Side-chain swaps in a minibinder against a Nitrosopumilaceae GGDEF domain

The binder covers a largely hydrophobic patch of beta strands, with adjoining loops and the start of a helix, on a GGDEF domain-containing protein from Nitrosopumilaceae. The structures described here and the verdicts on binding drawn from them are all computed, not measured.

Target sequence: MHLDVDDLTSKRKTSSPYEISSIIFELYSKMAKFFLERNSLTFFMGGDNFMVVSNDDAKNSVQNFIDIVKKDDKISLNCGIGNGNSGREAVKLATKSLDTIREIRDSGKEKPEVYELSC

Starting binder, 89 residues: SLKGEKELRALVKKLGLNPDEVVASVKEQAAEMAKFLKDNGLADISEDEVFSKIAEALVENSSGDTDPFSFINKSGGVIPDVLLDIMDN

Folding the sequences together gives this model.
Amino acid sequence: MHLDVDDLTSKRKTSSPYEISSIIFELYSKMAKFFLERNSLTFFMGGDNFMVVSNDDAKNSVQNFIDIVKKDDKISLNCGIGNGNSGREAVKLATKSLDTIREIRDSGKEKPEVYELSC
Amino acid sequence: SLKGEKELRALVKKLGLNPDEVVASVKEQAAEMAKFLKDNGLADISEDEVFSKIAEALVENSSGDTDPFSFINKSGGVIPDVLLDIMDN
Repeated sequence: MHLDVDDLTSKRKTSSPYEISSIIFELYSKMAKFFLERNSLTFFMGGDNFMVVSNDDAKNSVQNFIDIVKKDDKISLNCGIGNGNSGREAVKLATKSLDTIREIRDSGKEKPEVYELSC
Repeated sequence: SLKGEKELRALVKKLGLNPDEVVASVKEQAAEMAKFLKDNGLADISEDEVFSKIAEALVENSSGDTDPFSFINKSGGVIPDVLLDIMDN
């Protein structure tokens, strides 16, 4: 899975760099704990981007994580899911899925929070 | 000490970061990565070997850095790249 923070650019305009970094660091910690309990590894990719190397159990729980973070921290997340024959192919598909969410948003349509592609 | 640990500690200290904290973090991630790989039948690799791969990759990719922020940003790509290399081989 590849996740990014929705509306981070808006928060950067109204918050100091130290506040943004603190928000991202706390989010990373929560994400890592949530997915570790689900046999998944979470990586900080820089900026507001995260990657979770996951199984089907963690994949099925990602909407719950998104909902928790939205309720508790007022942070909206997007998640692109990729299923591939290799780890690198899965990452490429996950990134493409996230780009698809962004394309739907940019077209002015109602975007999903989670999108999935498989090879 | 583990292979690559001395070099990682030297790099981290030069950047002004705490070597003990960085090494502990990398060891924890290596343990989690090794467990993930074994539990999912992807590889049978020891924590110590995973740590050495991560440490060597971090040193290689950050040896020219002069600021700790650049190191932290690069580590976000280096560590998962080690995992993906293990999974694909």

At the outset, binder helices 2 and 4 lie against the target's L41, F43, M51 and V53, and helix 4 also reaches the target helix carrying R88. Every swap is made in the binder. Each candidate is built from the template, the best design so far, and compared with it.

Candidate 1. Swapping N to Q at position 40, in helix 2, is predicted to be harmless, with no real change. The original N40 only grazes the target's N39, so there may be little to lose. The candidate's placement on the target is uncertain, however, which leaves the verdict in some doubt. The template keeps N40.

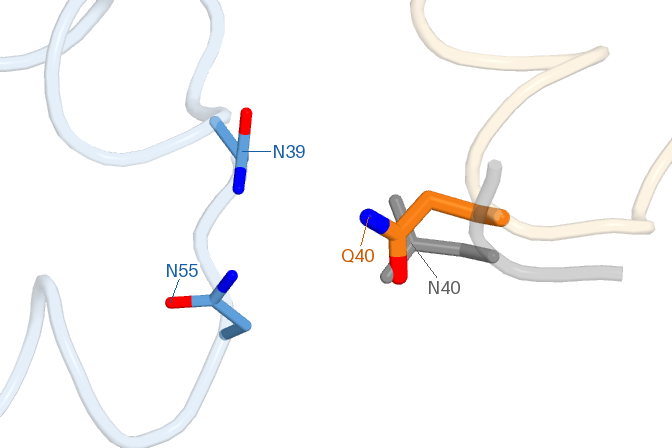
The N to Q swap at position 40 near target N39 and N55, with the old side chain gray, the new one orange and target residues blue. The close-ups each come from a single predicted structure, whose polar contacts are dashed; a bond that most other predictions lack is treated as absent in the text.

Candidate 2. Q to K at position 29, also in helix 2, is predicted to be helpful. Q29 has no consistent partner, whereas K29 hydrogen-bonds to the backbone of target T42 and rests against F43. Lysine probably suits this strand because its long hydrocarbon stem can cover a ring while its amine reaches a backbone carbonyl. Elsewhere, binder P80 picks up target M45 and binder D88 bonds to the backbone of target R88, while binder M87 leaves target V53. This becomes the template.

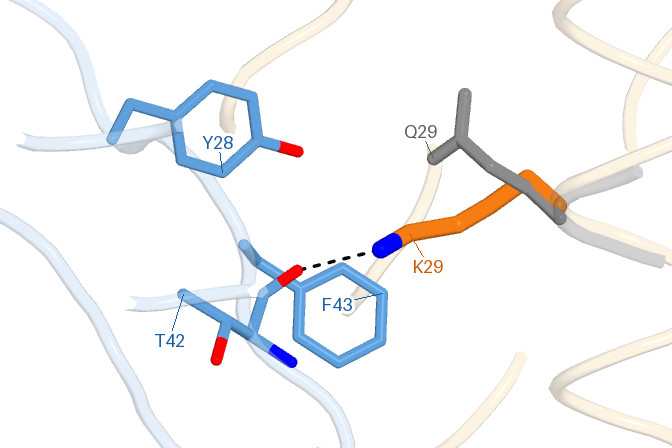
Q to K at position 29, with target Y28, T42 and F43.

Candidate 3. In helix 4, D to E at position 85 is predicted to be harmful. D85 forms a salt bridge with target R88, but E85 hardly meets that arginine. The charge is the same, so the extra methylene likely puts the carboxylate out of register. D85 stays.

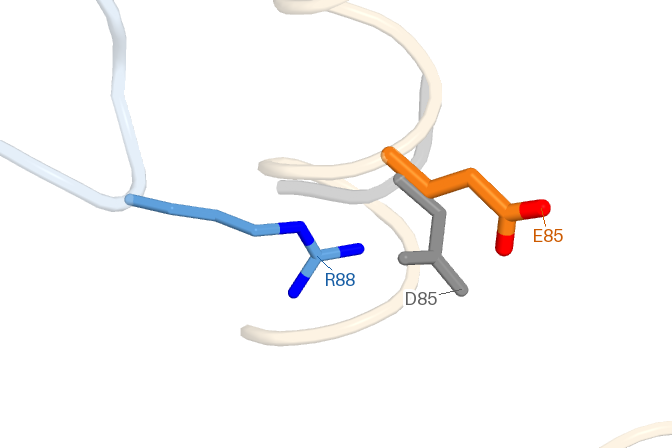
D to E at position 85, beside target R88.

Candidate 4. Two swaps, K to I at position 29 and D to N at position 81 in helix 4, are together predicted to be harmful. I29, short and without a side-chain donor, loses the contacts with target T42 and F43. N81 keeps the backbone hydrogen bond to target R88 but trades the salt bridge for another hydrogen bond. Binder L83 also slips off target L41. This candidate alone cannot divide the blame, and neither swap is kept.

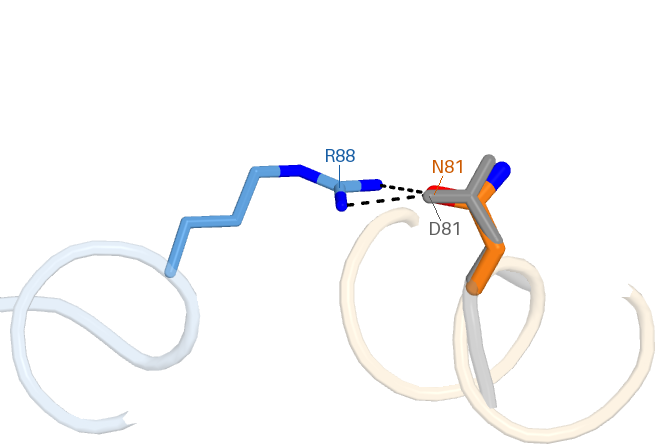
D to N at position 81, beside target R88.

Candidate 5. Combining F to I at position 36 in helix 2 with L to V at position 84 in helix 4 is predicted to be very harmful. In the template, F36 lies on target L41 and V53, and L84 fits against target G87, R88 and V91. The candidate has no reliable placement. Both replacements are smaller and beta-branched, so they may underfill the interface or strain their helices. The template stands.

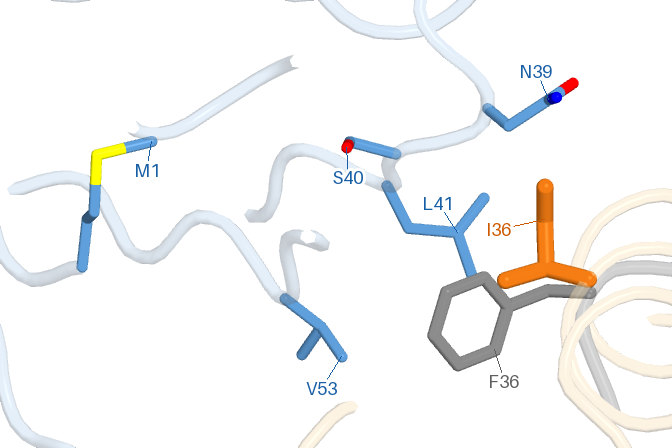
F to I at position 36, with target residues including N39, L41 and V53.

Candidate 6. G to S at position 76 with D to H at position 88, both in helix 4, is predicted to be harmful. G76 only brushes target F44 and M45, and S76 makes fuller contact with M45. H88, though, gives up the hydrogen bonds that D88 makes to the backbone of target G87 and R88. An acid suits the exposed amides at the start of a helix, so losing it is a plausible cause, although neither swap is tested alone. Both are dropped.

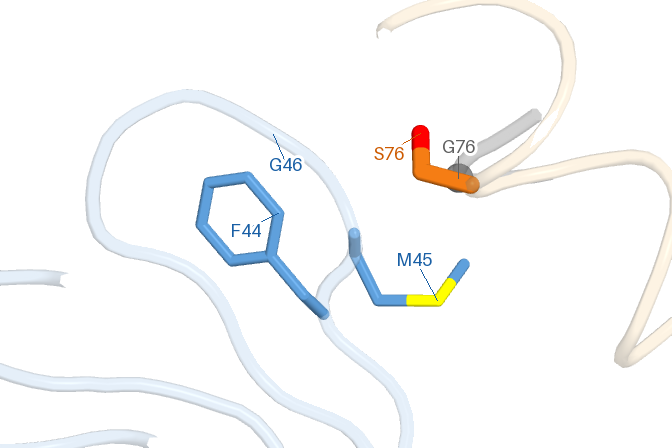
G to S at position 76, with target F44, M45 and G46.

Candidate 7. Changing D to N at position 85 is predicted to be harmful. The salt bridge to target R88 becomes a hydrogen bond. Binder D88 gains a salt bridge to that arginine but loses its bond to the arginine's backbone. Taken with candidate 3, this suggests that position 85 needs both the charge and the short reach of aspartate, which the template retains.

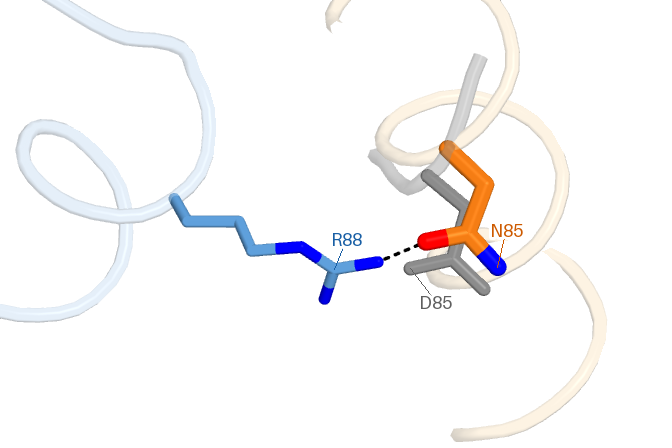
D to N at position 85, beside target R88.

Candidate 8. A swap of F to W at position 36 is predicted to be helpful. W36 keeps the contacts with target L41 and V53, spreads onto N39 and S54, and hydrogen-bonds to the backbone of N39. Binder N40 now meets target N55 too. The indole, with its broad face and NH donor, seems well matched to a site where hydrophobic strands meet polar loops. W36 enters the template.

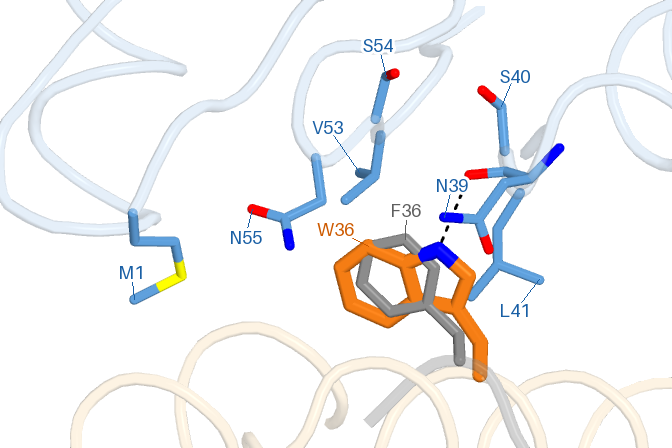
F to W at position 36, with target residues including N39, L41, V53 and S54.

Candidate 9. For A to G at position 24, in helix 2, the prediction is harmful. Neither residue has a lasting contact with the target, so the interface offers no explanation. Glycine's flexibility may weaken the helix that carries K29 and W36. A24 stays.

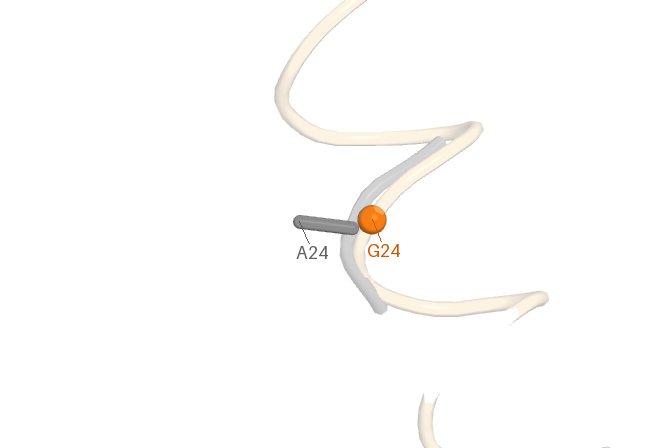
A to G at position 24, with no target residue close enough to draw.

Candidate 10. K to S at position 29 is predicted to be very harmful. In the current template, K29 hydrogen-bonds to target Y28 as well as the T42 backbone, and lies against F43. S29 holds none of these. Binder N40 also loses target N55, and binder L83 loses target L41. Since glutamine, isoleucine and serine all fail to engage here, the site appears to need lysine's length and charged tip. K29 remains.

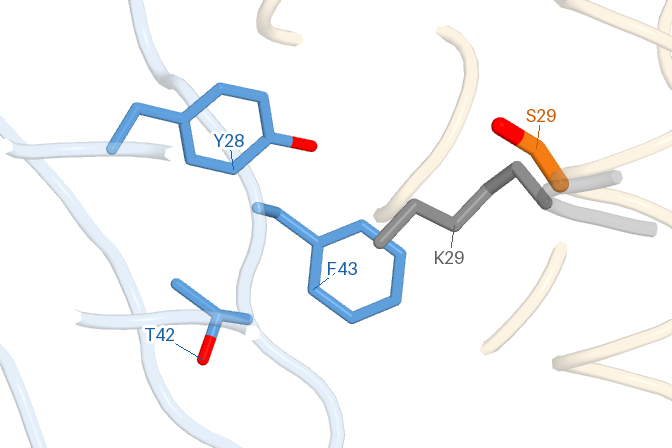
K to S at position 29, with target Y28, T42 and F43.

Candidate 11. Pairing M to F at position 33 with W to S at position 36, both in helix 2, is predicted to be very harmful. In the template, M33 touches target F43, while W36 spans target N39, L41, V53 and S54. The candidate finds no dependable binding position. Removing the large indole is a likely cause, but a rigid ring at 33 could also crowd the interface. Neither swap is carried forward.

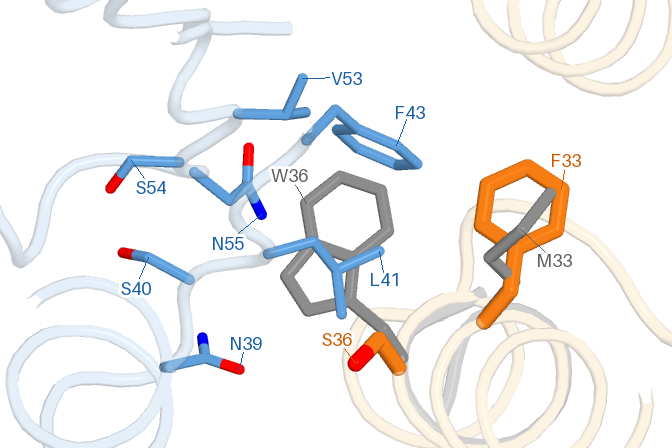
W to S at position 36 and M to F at position 33, laid onto the template's pose, with target residues including L41, F43 and V53.

Candidate 12. D to A at position 81 is predicted to be harmless, leaving the design about level. A81 loses the salt bridge to target R88 but keeps the hydrogen bond made by its own backbone. This charge therefore looks dispensable, which points to the loss of K29 as the likelier problem in candidate 4. With nothing gained, the template keeps D81.

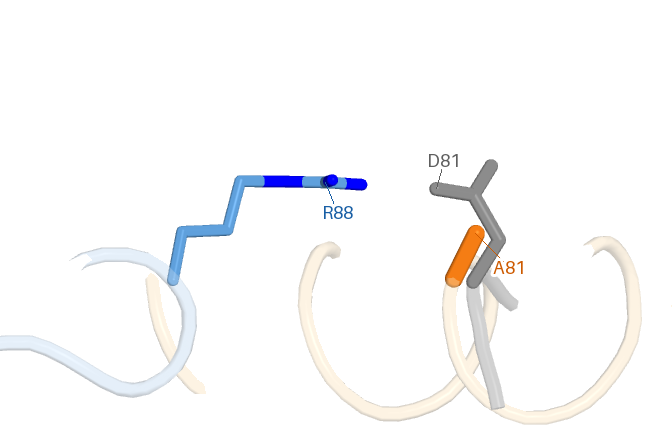
D to A at position 81, beside target R88.

Candidate 13. L to Y at position 42, in a loop, together with P to L at position 80, in helix 4, is predicted to be very helpful. L42 touches target M1, whereas Y42 lies against target N55 and hydrogen-bonds to it. L80 meets the same target residues as P80, namely F43, M45 and M51, but may fill that hydrophobic patch better and make a more regular helix. Binder E32 gains target L36 and binder I72 gains target F25, while binder M33 leaves target F43. The credit belongs to the pair, and both swaps join the template.

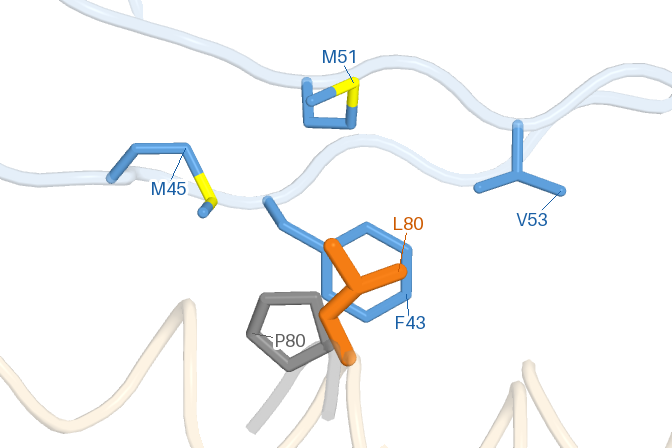
P to L at position 80, with target F43, M45, M51 and V53.

Candidate 14. Going back from W to F at position 36 is predicted to be harmful. F36 still covers target N39, L41 and V53, but loses S54, N55 and the hydrogen bond to the N39 backbone. Binder Y42 also stops resting on target N55. New contacts from binder M33 to target L41 and binder M87 to target V53 apparently do not compensate. The result agrees with candidate 8, and W36 stays.

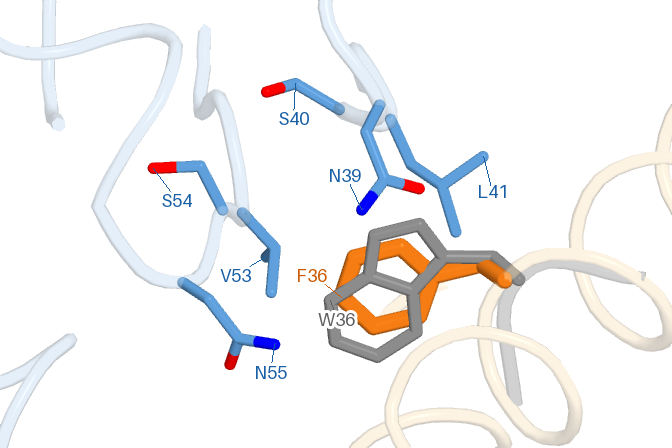
W to F at position 36, with target residues including N39, L41, V53, S54 and N55.

Candidate 15. Y to N at position 42 plus I to F at position 79, in helix 4, is predicted to be harmful. N42 loses both the packing and the hydrogen bond with target N55, perhaps because it is too short. F79 meets target F43 just as I79 does, and binder W36 shifts its packing from target N39 to S40. The missing tyrosine is the more visible loss, though the phenylalanine may contribute. The template is unchanged.

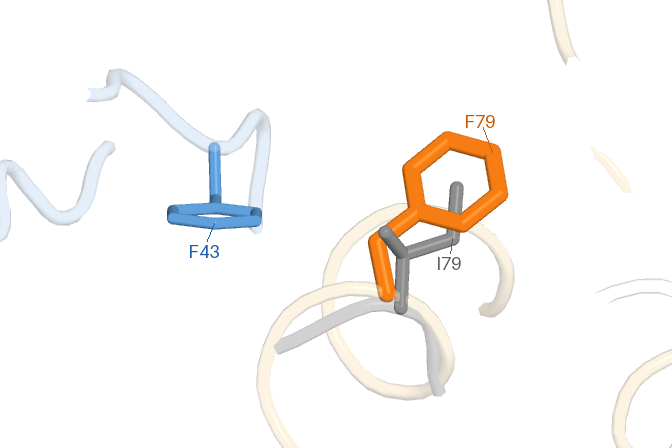
I to F at position 79, beside target F43.

Candidate 16. N to D at position 73, in helix 4, is predicted to be harmless, with no clear shift either way. Both side chains sit against target G46, suggesting that their similar shape matters more here than charge. N73 is kept.

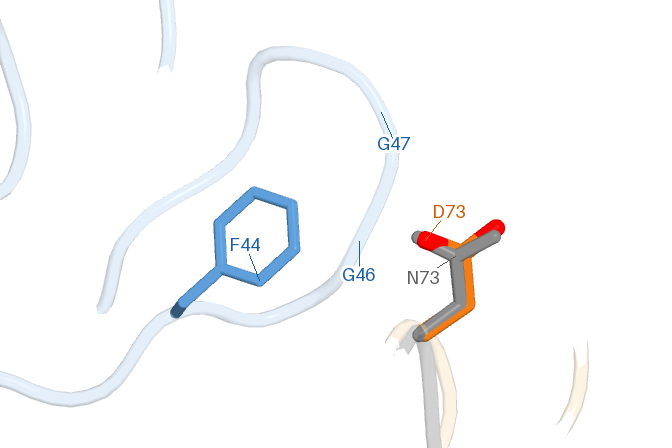
N to D at position 73, with target F44, G46 and G47.

The best design is candidate 13. It carries Q to K at position 29, F to W at position 36, L to Y at position 42 and P to L at position 80. It is predicted to bind far better than the starting design, and its interface is modelled with confidence.

Final sequence: SLKGEKELRALVKKLGLNPDEVVASVKEKAAEMAKWLKDNGYADISEDEVFSKIAEALVENSSGDTDPFSFINKSGGVILDVLLDIMDN

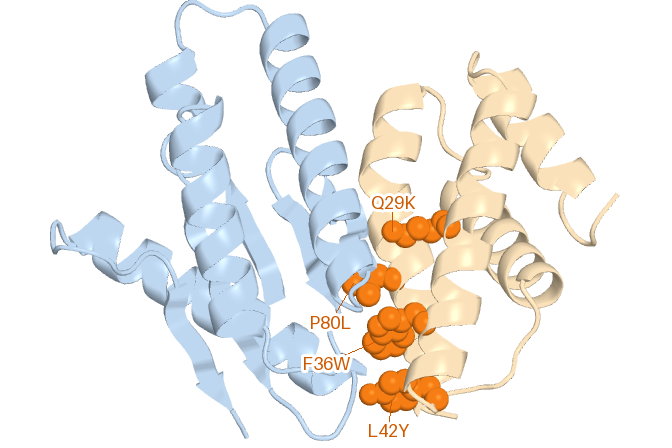
The whole final complex, with the target pale blue, the binder pale orange and the side chains that differ from the start as orange spheres.

On this target, the predictions favor a hydrophobic center with precisely placed polar groups around it. Binder I79, L80 and L83 cover the strand face formed by target L41, F43, M45, M51 and V53, and binder L84 fits against the helix at target G87, R88 and V91. Position 29 does best with lysine, which reaches the target's T42 backbone and F43. Position 36 does best with tryptophan, which combines broad packing with a hydrogen bond to the target's N39 backbone. Tyrosine at 42, facing target N55, is favored together with leucine at 80.

Near target R88, the predictions favor aspartate at binder position 85 and, less certainly, at 88, while 81 tolerates alanine and 73 accepts asparagine or aspartate. They argue against shortening the side chains at 29 or 36, lengthening or neutralizing the acid at 85, and putting glycine into the helix at 24.